# Editing an antibody against a Bacillota helix-turn-helix protein

The starting design is an antibody Fv, a pair of heavy-chain and light-chain variable domains, set against a helix-turn-helix protein from Bacillota. All structures here are predicted, and every outcome is computed from them rather than measured.

Target sequence: MSVDYAAIGQRIKGRRREQKRTQEWLAEQLQVSVGYISQIERGVTKVNLDTLSEIGASLGCDLGELVTGVAASSPLYLDREVAQTLQKMNARQKSMLMEMADLILNY

Starting design: VH: QVQLVQSGAEVKKPGASVKVSCKASGYDVTQYLLHWVRQAPGQGLEWMGRIEFVEGEAKYAPRLQDRVTMTRDTSTSTVYMELSSLRSEDTAVYYCARLSNIDKDSYWGQGTTVTVSS VL: DVVMTQSPLSLPVTLGQPASISCKSSQSLLAVSGNNALHWFQQRPGQSPRRLIYKGSNRDSGVPDRFSGSGSGTDFTLKISRVEAEDVGVYYCMQLFQRPYTFGQGTRLEIK

Computed backbone of the complex, before any changes:
Amino acid sequence: MSVDYAAIGQRIKGRRREQKRTQEWLAEQLQVSVGYISQIERGVTKVNLDTLSEIGASLGCDLGELVTGVAASSPLYLDREVAQTLQKMNARQKSMLMEMADLILNY
Amino acid sequence: QVQLVQSGAEVKKPGASVKVSCKASGYDVTQYLLHWVRQAPGQGLEWMGRIEFVEGEAKYAPRLQDRVTMTRDTSTSTVYMELSSLRSEDTAVYYCARLSNIDKDSYWGQGTTVTVSS
Amino acid sequence: DVVMTQSPLSLPVTLGQPASISCKSSQSLLAVSGNNALHWFQQRPGQSPRRLIYKGSNRDSGVPDRFSGSGSGTDFTLKISRVEAEDVGVYYCMQLFQRPYTFGQGTRLEIK
Repeated sequence: MSVDYAAIGQRIKGRRREQKRTQEWLAEQLQVSVGYISQIERGVTKVNLDTLSEIGASLGCDLGELVTGVAASSPLYLDREVAQTLQKMNARQKSMLMEMADLILNY
Repeated sequence: QVQLVQSGAEVKKPGASVKVSCKASGYDVTQYLLHWVRQAPGQGLEWMGRIEFVEGEAKYAPRLQDRVTMTRDTSTSTVYMELSSLRSEDTAVYYCARLSNIDKDSYWGQGTTVTVSS
Repeated sequence: DVVMTQSPLSLPVTLGQPASISCKSSQSLLAVSGNNALHWFQQRPGQSPRRLIYKGSNRDSGVPDRFSGSGSGTDFTLKISRVEAEDVGVYYCMQLFQRPYTFGQGTRLEIK
């Protein structure tokens, strides 16, 4: 089973940029080099779970949000993006989304 | 095993310079910052600065920035701290340390005693 | 500069009793992410410092569970639930929120 480190890296980059934070800021939060953050975001290095947990804590997301679907469905990472979006939603938002999906399916 | 091994004790006269080394082993040095912290006899800890291996970028405590230079040698995984224009108040134990938040451990060198006396 | 103020500076404790050390910062150490950039270190006599707690409340590996950190923002506390002979030393808080990074003055813990 292979892990899609590029997908993990892109999620980290996306969350960091949403918060308008630099790689330098994130490196300072973890007390690591900027080069290491760059390697993680590009998927060049195999980031471990403890590091991912600390990145998630700094960016306000949990480990599950960063790693959901990266082991079993590399070619299907669009489905991962949908799953990640659903994880961010409250119950009302999910209900609305499912109603919209039903309309699309029946259109 | 992560290890930080520092150079030996130094005795210097006022006005001279001292260069302390810290050799890192047992981990990917490009991943982490190394901090320099000193402790005068009977005193607390003072942060001096930190450096990283990839670009050699260093940041210094403003109180020391005119006298301190930190460098690295990537081929030997070694960082250096050089303090110039030494004064008696620079008599201290100098530590290098890896203090990252991504591991549940800190690693400190054994300390290097620098004595500045006439 | 962020000033870190510890109290007490000297802490005599009877073996087996709890100990508590306060650390106050001159400004909030709470990052936007909700993490406090405050760490606790122990320095036993004649040894290099050792980190006990990172980010206010997280124990480092190998640190006994009798050590705990609490607090947020500007007020932080290190607690030892039952002091042991090996706990003798000086304890420092350190902020890694804003350069220059700074330590508290230290708290000397002794067995009385």

Residues are numbered sequentially along each chain, not by an antibody scheme. The design sits over a short target loop, Gln31 to Ser33, and the neighbouring helices. Target Gln31 is surrounded by heavy-chain Leu33, His35 and Ser100 and light-chain Leu96 and Tyr101. The first heavy-chain binding loop hydrogen bonds to target Ser33, while the third lays Ile102 against target Leu30, Val32, Thr51 and Glu54. Salt bridges join heavy-chain Arg50 and light-chain Arg99 to target Glu28, and light-chain Lys55 to target Glu54. Each mutant is made from the best design so far and compared with it.

1. Heavy-chain Asn101Arg with light-chain Leu96Thr scores below the starting design. Heavy-chain Asn101 hydrogen bonds to the backbone of target Gln29 and Leu30, and light-chain Leu96 rests against target Gln31. A long arginine may fit poorly where asparagine meets the backbone, but the mutant cannot be placed reliably, and the two effects cannot be separated here.

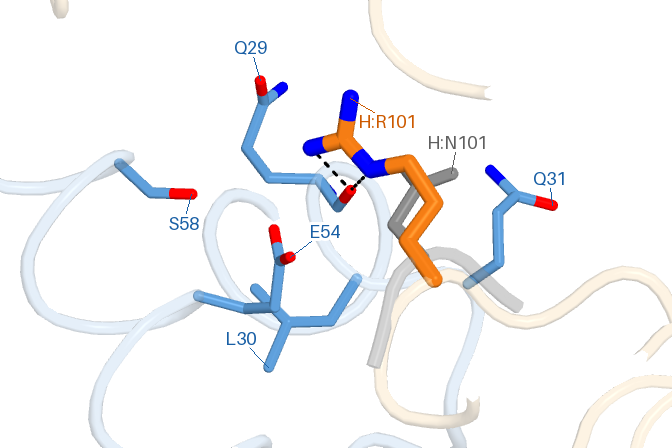
Heavy-chain Asn101Arg, with the old side chain gray, the new one orange, and target residues including Gln29, Leu30 and Gln31 blue. Each close-up shows one of several predicted models, with close polar atoms joined by dashes; only those that persist from model to model count as bonds in the text.

2. With light-chain Leu96Phe/Tyr101Arg, the modelled interaction gets much weaker. Both original residues meet target Gln31, and the tyrosine also hydrogen bonds to target Glu28. Arginine might seem a natural partner for that glutamate, yet no dependable arrangement emerges. Crowding around target Gln31 is one possible cause.

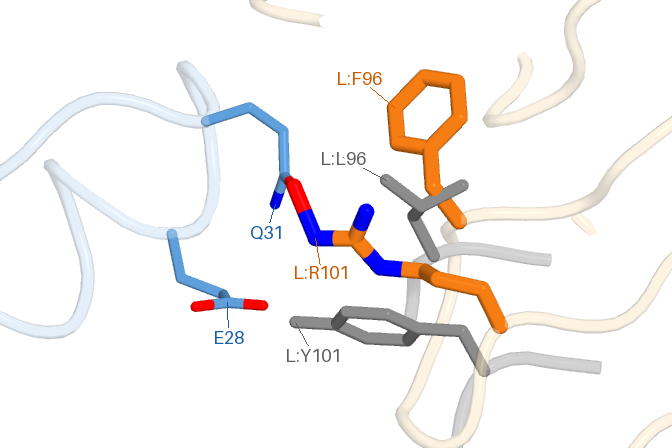
Light-chain Leu96Phe/Tyr101Arg beside target Glu28 and Gln31.

3. Heavy-chain Gln31Ile/Ile102Phe is predicted to be harmless, but brings no gain and is not kept. Isoleucine gives up the glutamine's hydrogen bond to target Tyr36, while still touching that ring and keeping the backbone bond to target Ser33. Phenylalanine covers the same target residues as heavy-chain Ile102, suggesting that this patch accepts a larger nonpolar group.

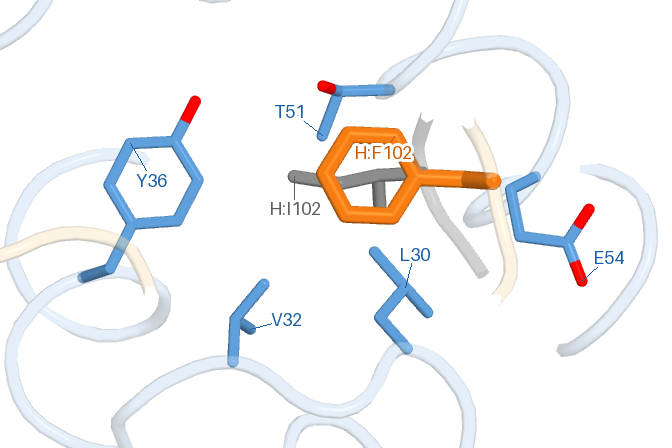
Heavy-chain Ile102Phe among target Leu30, Val32, Tyr36, Thr51 and Glu54.

4. Heavy-chain Gln31Leu with light-chain Tyr101Leu comes out behind in the prediction. Leucine side chains cannot make the glutamine's hydrogen bond to target Tyr36 or the tyrosine's to target Glu28 and Gln31. The mutant's placement is too uncertain to show new contacts, and neither edit can be blamed alone.

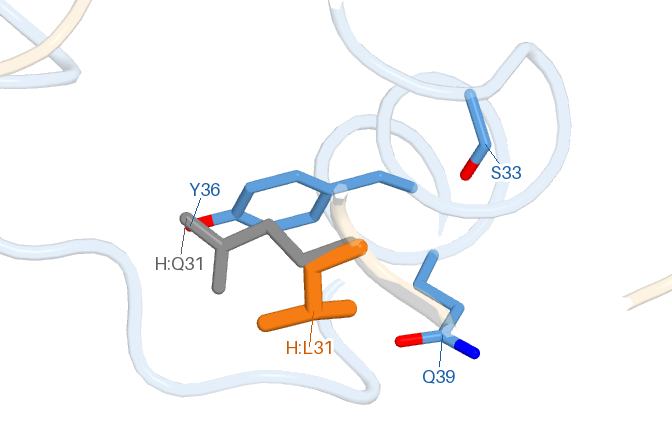
Heavy-chain Gln31Leu near target Ser33, Tyr36 and Gln39.

5. Light-chain Tyr101Val scores about level with the starting design, which remains the best design so far. Valine makes no lasting contact, so the tyrosine's hydrogen bonds to target Glu28 and Gln31 disappear, as does the bond from heavy-chain His35 to target Gln31. These bonds appear dispensable, so their loss alone is unlikely to explain mutants 2 and 4.

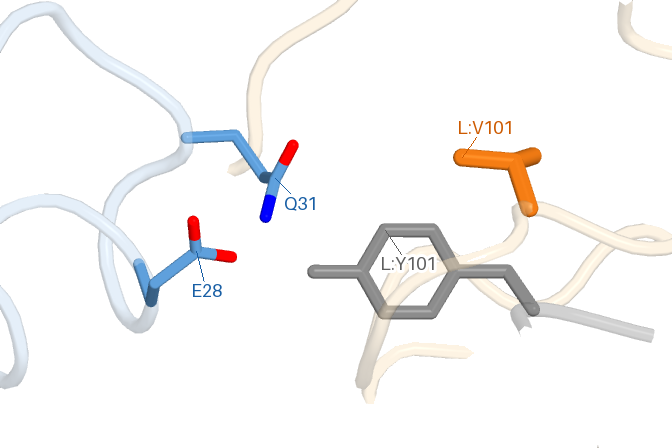
Light-chain Tyr101Val with target Glu28 and Gln31.

6. Heavy-chain Glu52Leu is predicted to be very harmful. The glutamate lies against target Ser33, and with leucine the model no longer settles on a clear complex. This spot probably suits a polar side chain that can accept hydrogen bonds, which leucine cannot do.

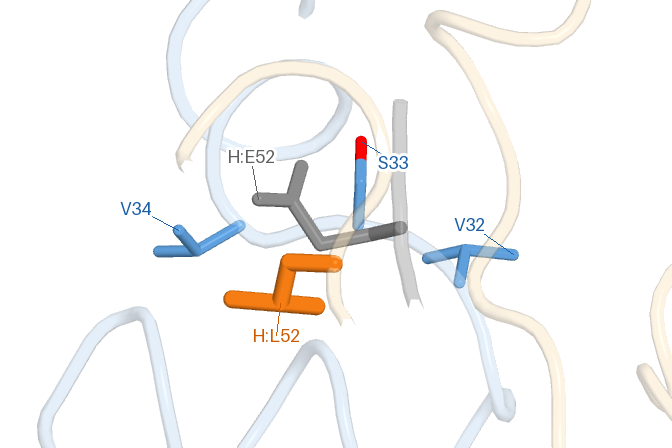
Heavy-chain Glu52Leu next to target Val32, Ser33 and Val34.

7. With heavy-chain Gln31Arg, the modelled interaction gets stronger. Arginine keeps the backbone bond to target Ser33 and still leans on target Tyr36, but its side chain now hydrogen bonds to target Thr45 instead of the tyrosine. Its longer reach may explain the gain, perhaps helped by the loss of a close approach between two negative charges, heavy-chain Glu57 and target Glu24. The edit is carried forward.

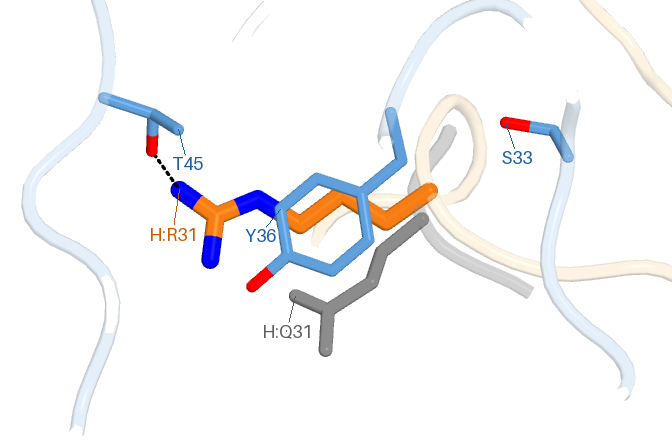
Heavy-chain Gln31Arg with target Ser33, Tyr36 and Thr45.

8. Light-chain Leu96Thr, now on its own, scores below the best design so far. Leucine presses against target Gln31, whereas the shorter, more polar threonine has no consistent partner. Heavy-chain Glu57 also returns to the vicinity of target Glu24. The lost packing is a plausible cause, and it may have contributed in mutant 1.

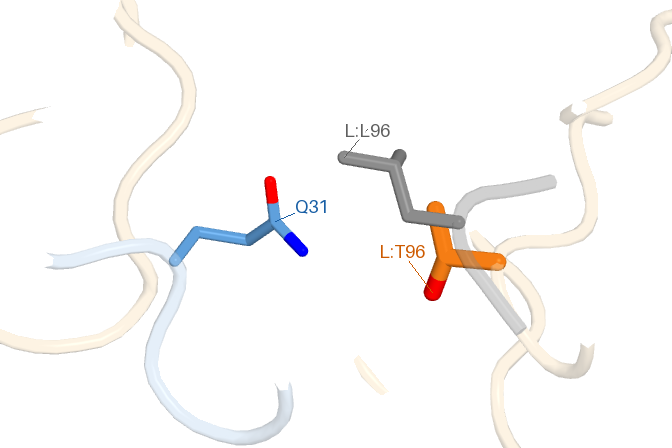
Light-chain Leu96Thr beside target Gln31.

9. Heavy-chain Arg31Met with light-chain Tyr101His comes out far behind in the prediction. Methionine retains the contacts with target Ser33 and Tyr36 but loses the bond to Thr45, and histidine only grazes target Glu28 and Gln31. Heavy-chain Glu57 again nears target Glu24. A new salt bridge from heavy-chain Lys59 to target Glu24 and a hydrogen bond from light-chain Asn35 to target Glu54 do not compensate. Losing the arginine probably matters, though its share is unknown.

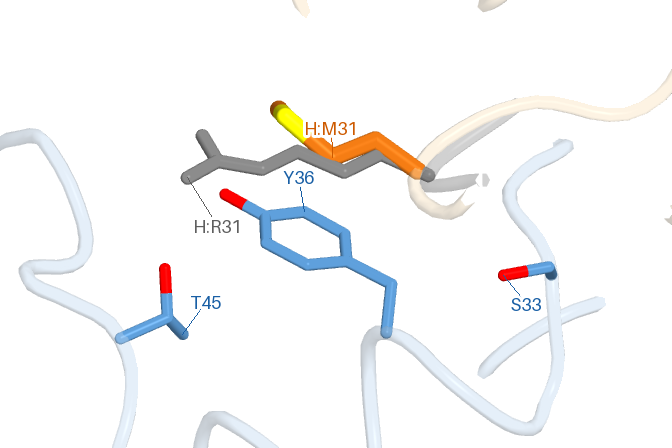
Heavy-chain Arg31Met near target Ser33, Tyr36 and Thr45.

10. Heavy-chain Ile102Lys makes the modelled interaction much weaker. Lysine still touches target Val32, Tyr36 and Thr51 but leaves Leu30. Nearby, new hydrogen bonds form to the target backbone, while heavy-chain Ser100 and light-chain Tyr101 stop packing against target Gln31. Since phenylalanine is tolerated in mutant 3, the likely problem is the cost of putting a charge against a largely nonpolar patch.

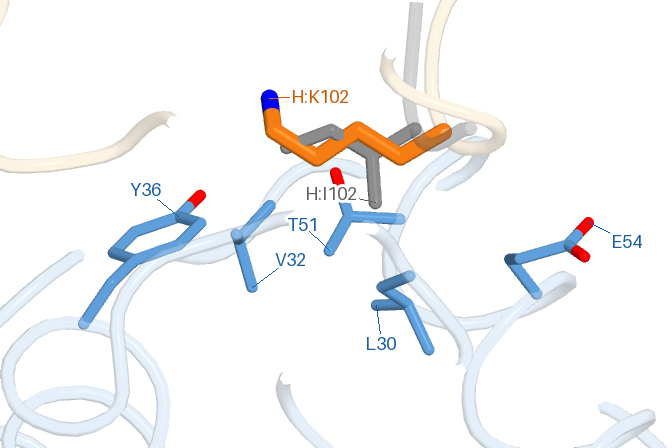
Heavy-chain Ile102Lys among target Leu30, Val32, Tyr36, Thr51 and Glu54.

11. Heavy-chain Tyr32Asn is predicted to be harmful. The tyrosine only brushes target Val32 and Ser33, and asparagine brushes just the latter. Some packing is gained elsewhere, but heavy-chain Arg31 loses its bond to target Thr45 and heavy-chain Ser100 its packing against target Gln31. The ring may therefore act indirectly, by holding its neighbours in position.

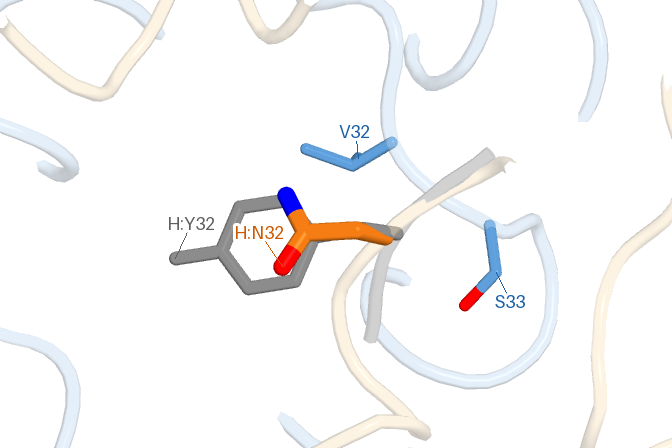
Heavy-chain Tyr32Asn next to target Val32 and Ser33.

12. Heavy-chain Leu99Phe with light-chain Ala31Leu scores above the best design so far, and both edits are kept. Before and after, the heavy-chain position only skims target Gln31 and the light-chain position target Gln29, so direct contacts do not explain the gain. Elsewhere, heavy-chain Lys59 pairs with target Glu24, although heavy-chain Glu57 also draws close to it. Target Gln31 gains packing from heavy-chain Asn101 but loses its bond to heavy-chain His35. Either larger side chain, or both, may adjust how the loops sit.

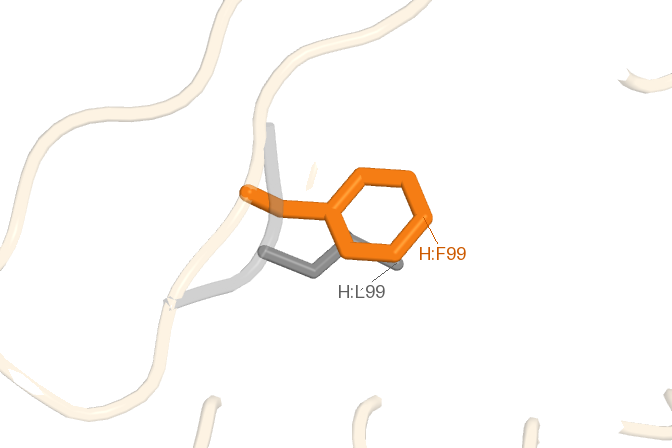
Heavy-chain Leu99Phe, with no target residue close enough to be drawn.

13. Heavy-chain Thr30Gln/Ser100Met scores far below the best design so far. Glutamine preserves the backbone bond to target Ser33. Methionine, however, makes only glancing contact where serine sat against target Gln31, and heavy-chain Asn101 loses its packing there too. Space beside the target loop may be tight, but neither edit is tested alone.

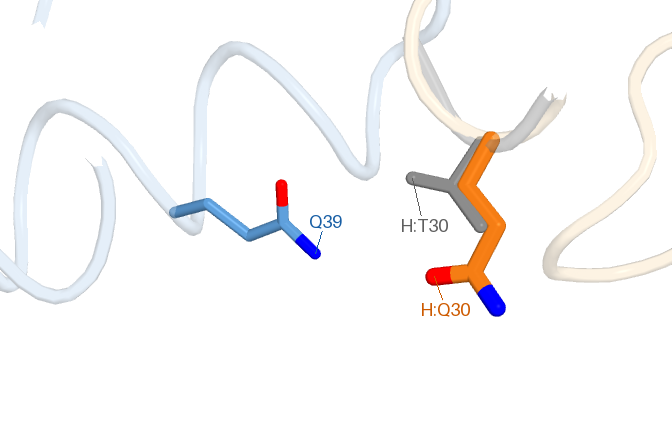
Heavy-chain Thr30Gln with target Gln39.

14. Heavy-chain Gly56Asp comes out ahead in the prediction and is carried forward. Neither glycine nor aspartate holds a contact with the target. The change appears at heavy-chain Glu52, which now lies against target Val34 and hydrogen bonds to the backbone of Val34 and Gly35. Replacing a flexible glycine may steady the antibody loop, presenting the glutamate to the start of a target helix, where free backbone NH groups suit a negative charge.

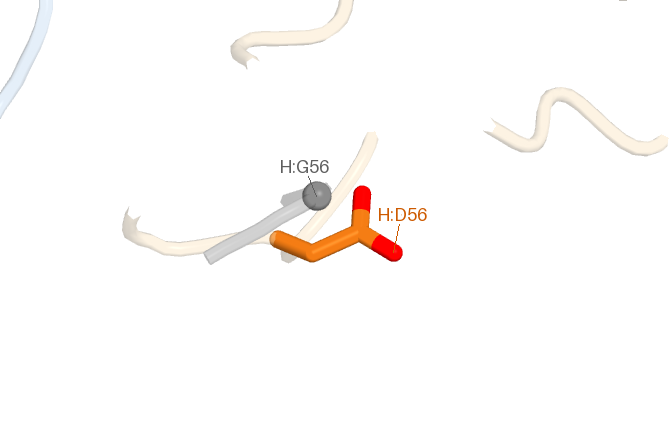
Heavy-chain Gly56Asp, with no target residue near enough to show.

15. With heavy-chain Ser100Arg/Ile102Arg, the modelled interaction gets far weaker. In the best design so far, the serine lightly touches target Leu30 to Val32, and the isoleucine sits against target Leu30, Val32 and Thr51. The mutant has no trustworthy placement. Bulky, charged side chains probably suit this surface poorly, in line with mutant 10.

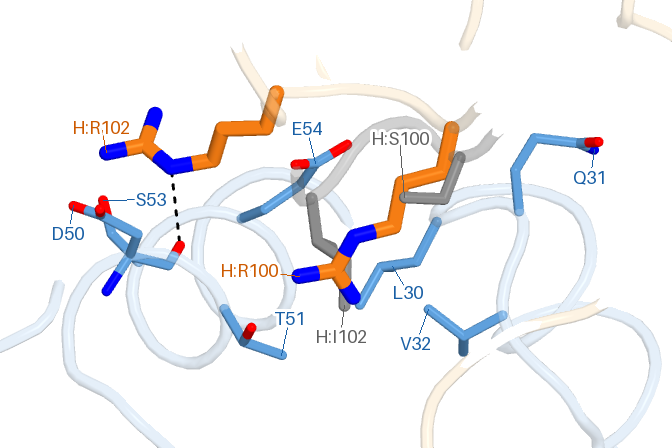
Heavy-chain Ser100Arg/Ile102Arg with target residues including Leu30, Gln31, Val32, Thr51 and Glu54.

The best design overall is mutant 14, carrying heavy-chain Gln31Arg/Gly56Asp/Leu99Phe and light-chain Ala31Leu. It comes out far ahead of the start in the prediction, and its interface is modelled with confidence.

Final design: VH: QVQLVQSGAEVKKPGASVKVSCKASGYDVTRYLLHWVRQAPGQGLEWMGRIEFVEDEAKYAPRLQDRVTMTRDTSTSTVYMELSSLRSEDTAVYYCARFSNIDKDSYWGQGTTVTVSS VL: DVVMTQSPLSLPVTLGQPASISCKSSQSLLLVSGNNALHWFQQRPGQSPRRLIYKGSNRDSGVPDRFSGSGSGTDFTLKISRVEAEDVGVYYCMQLFQRPYTFGQGTRLEIK

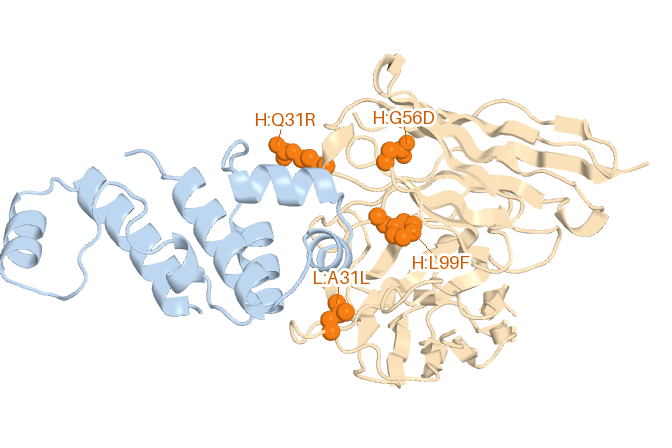
The whole final complex, with the target pale blue, the binder pale orange, and side chains that differ from the start as orange spheres.

The predictions favor a binder that encloses the target loop from Gln31 to Ser33 and hydrogen bonds to the backbone in and around it, as heavy-chain Arg31, Glu52 and Asn101 do. On the heavy chain, they prefer arginine at 31 to reach target Thr45, glutamate at 52 to meet the start of the helix, and a nonpolar residue at 102 to cover target Leu30 and Val32. Light-chain Leu96 is favored against target Gln31. Heavy-chain Lys59 and light-chain Arg99 and Lys55 pair with target Glu24, Glu28 and Glu54 respectively, though no edit tests them.

Residues with little direct contact also count. The predictions favor heavy-chain Tyr32 and Asp56, and heavy-chain Phe99 together with light-chain Leu31, whereas the well-connected light-chain Tyr101 can become valine in the starting design at little computed cost. They argue against positive charge at heavy-chain 102, leucine at heavy-chain 52 and threonine at light-chain 96. Long side chains at heavy-chain 100 and 101 also look unfavorable, though that evidence comes only from paired edits.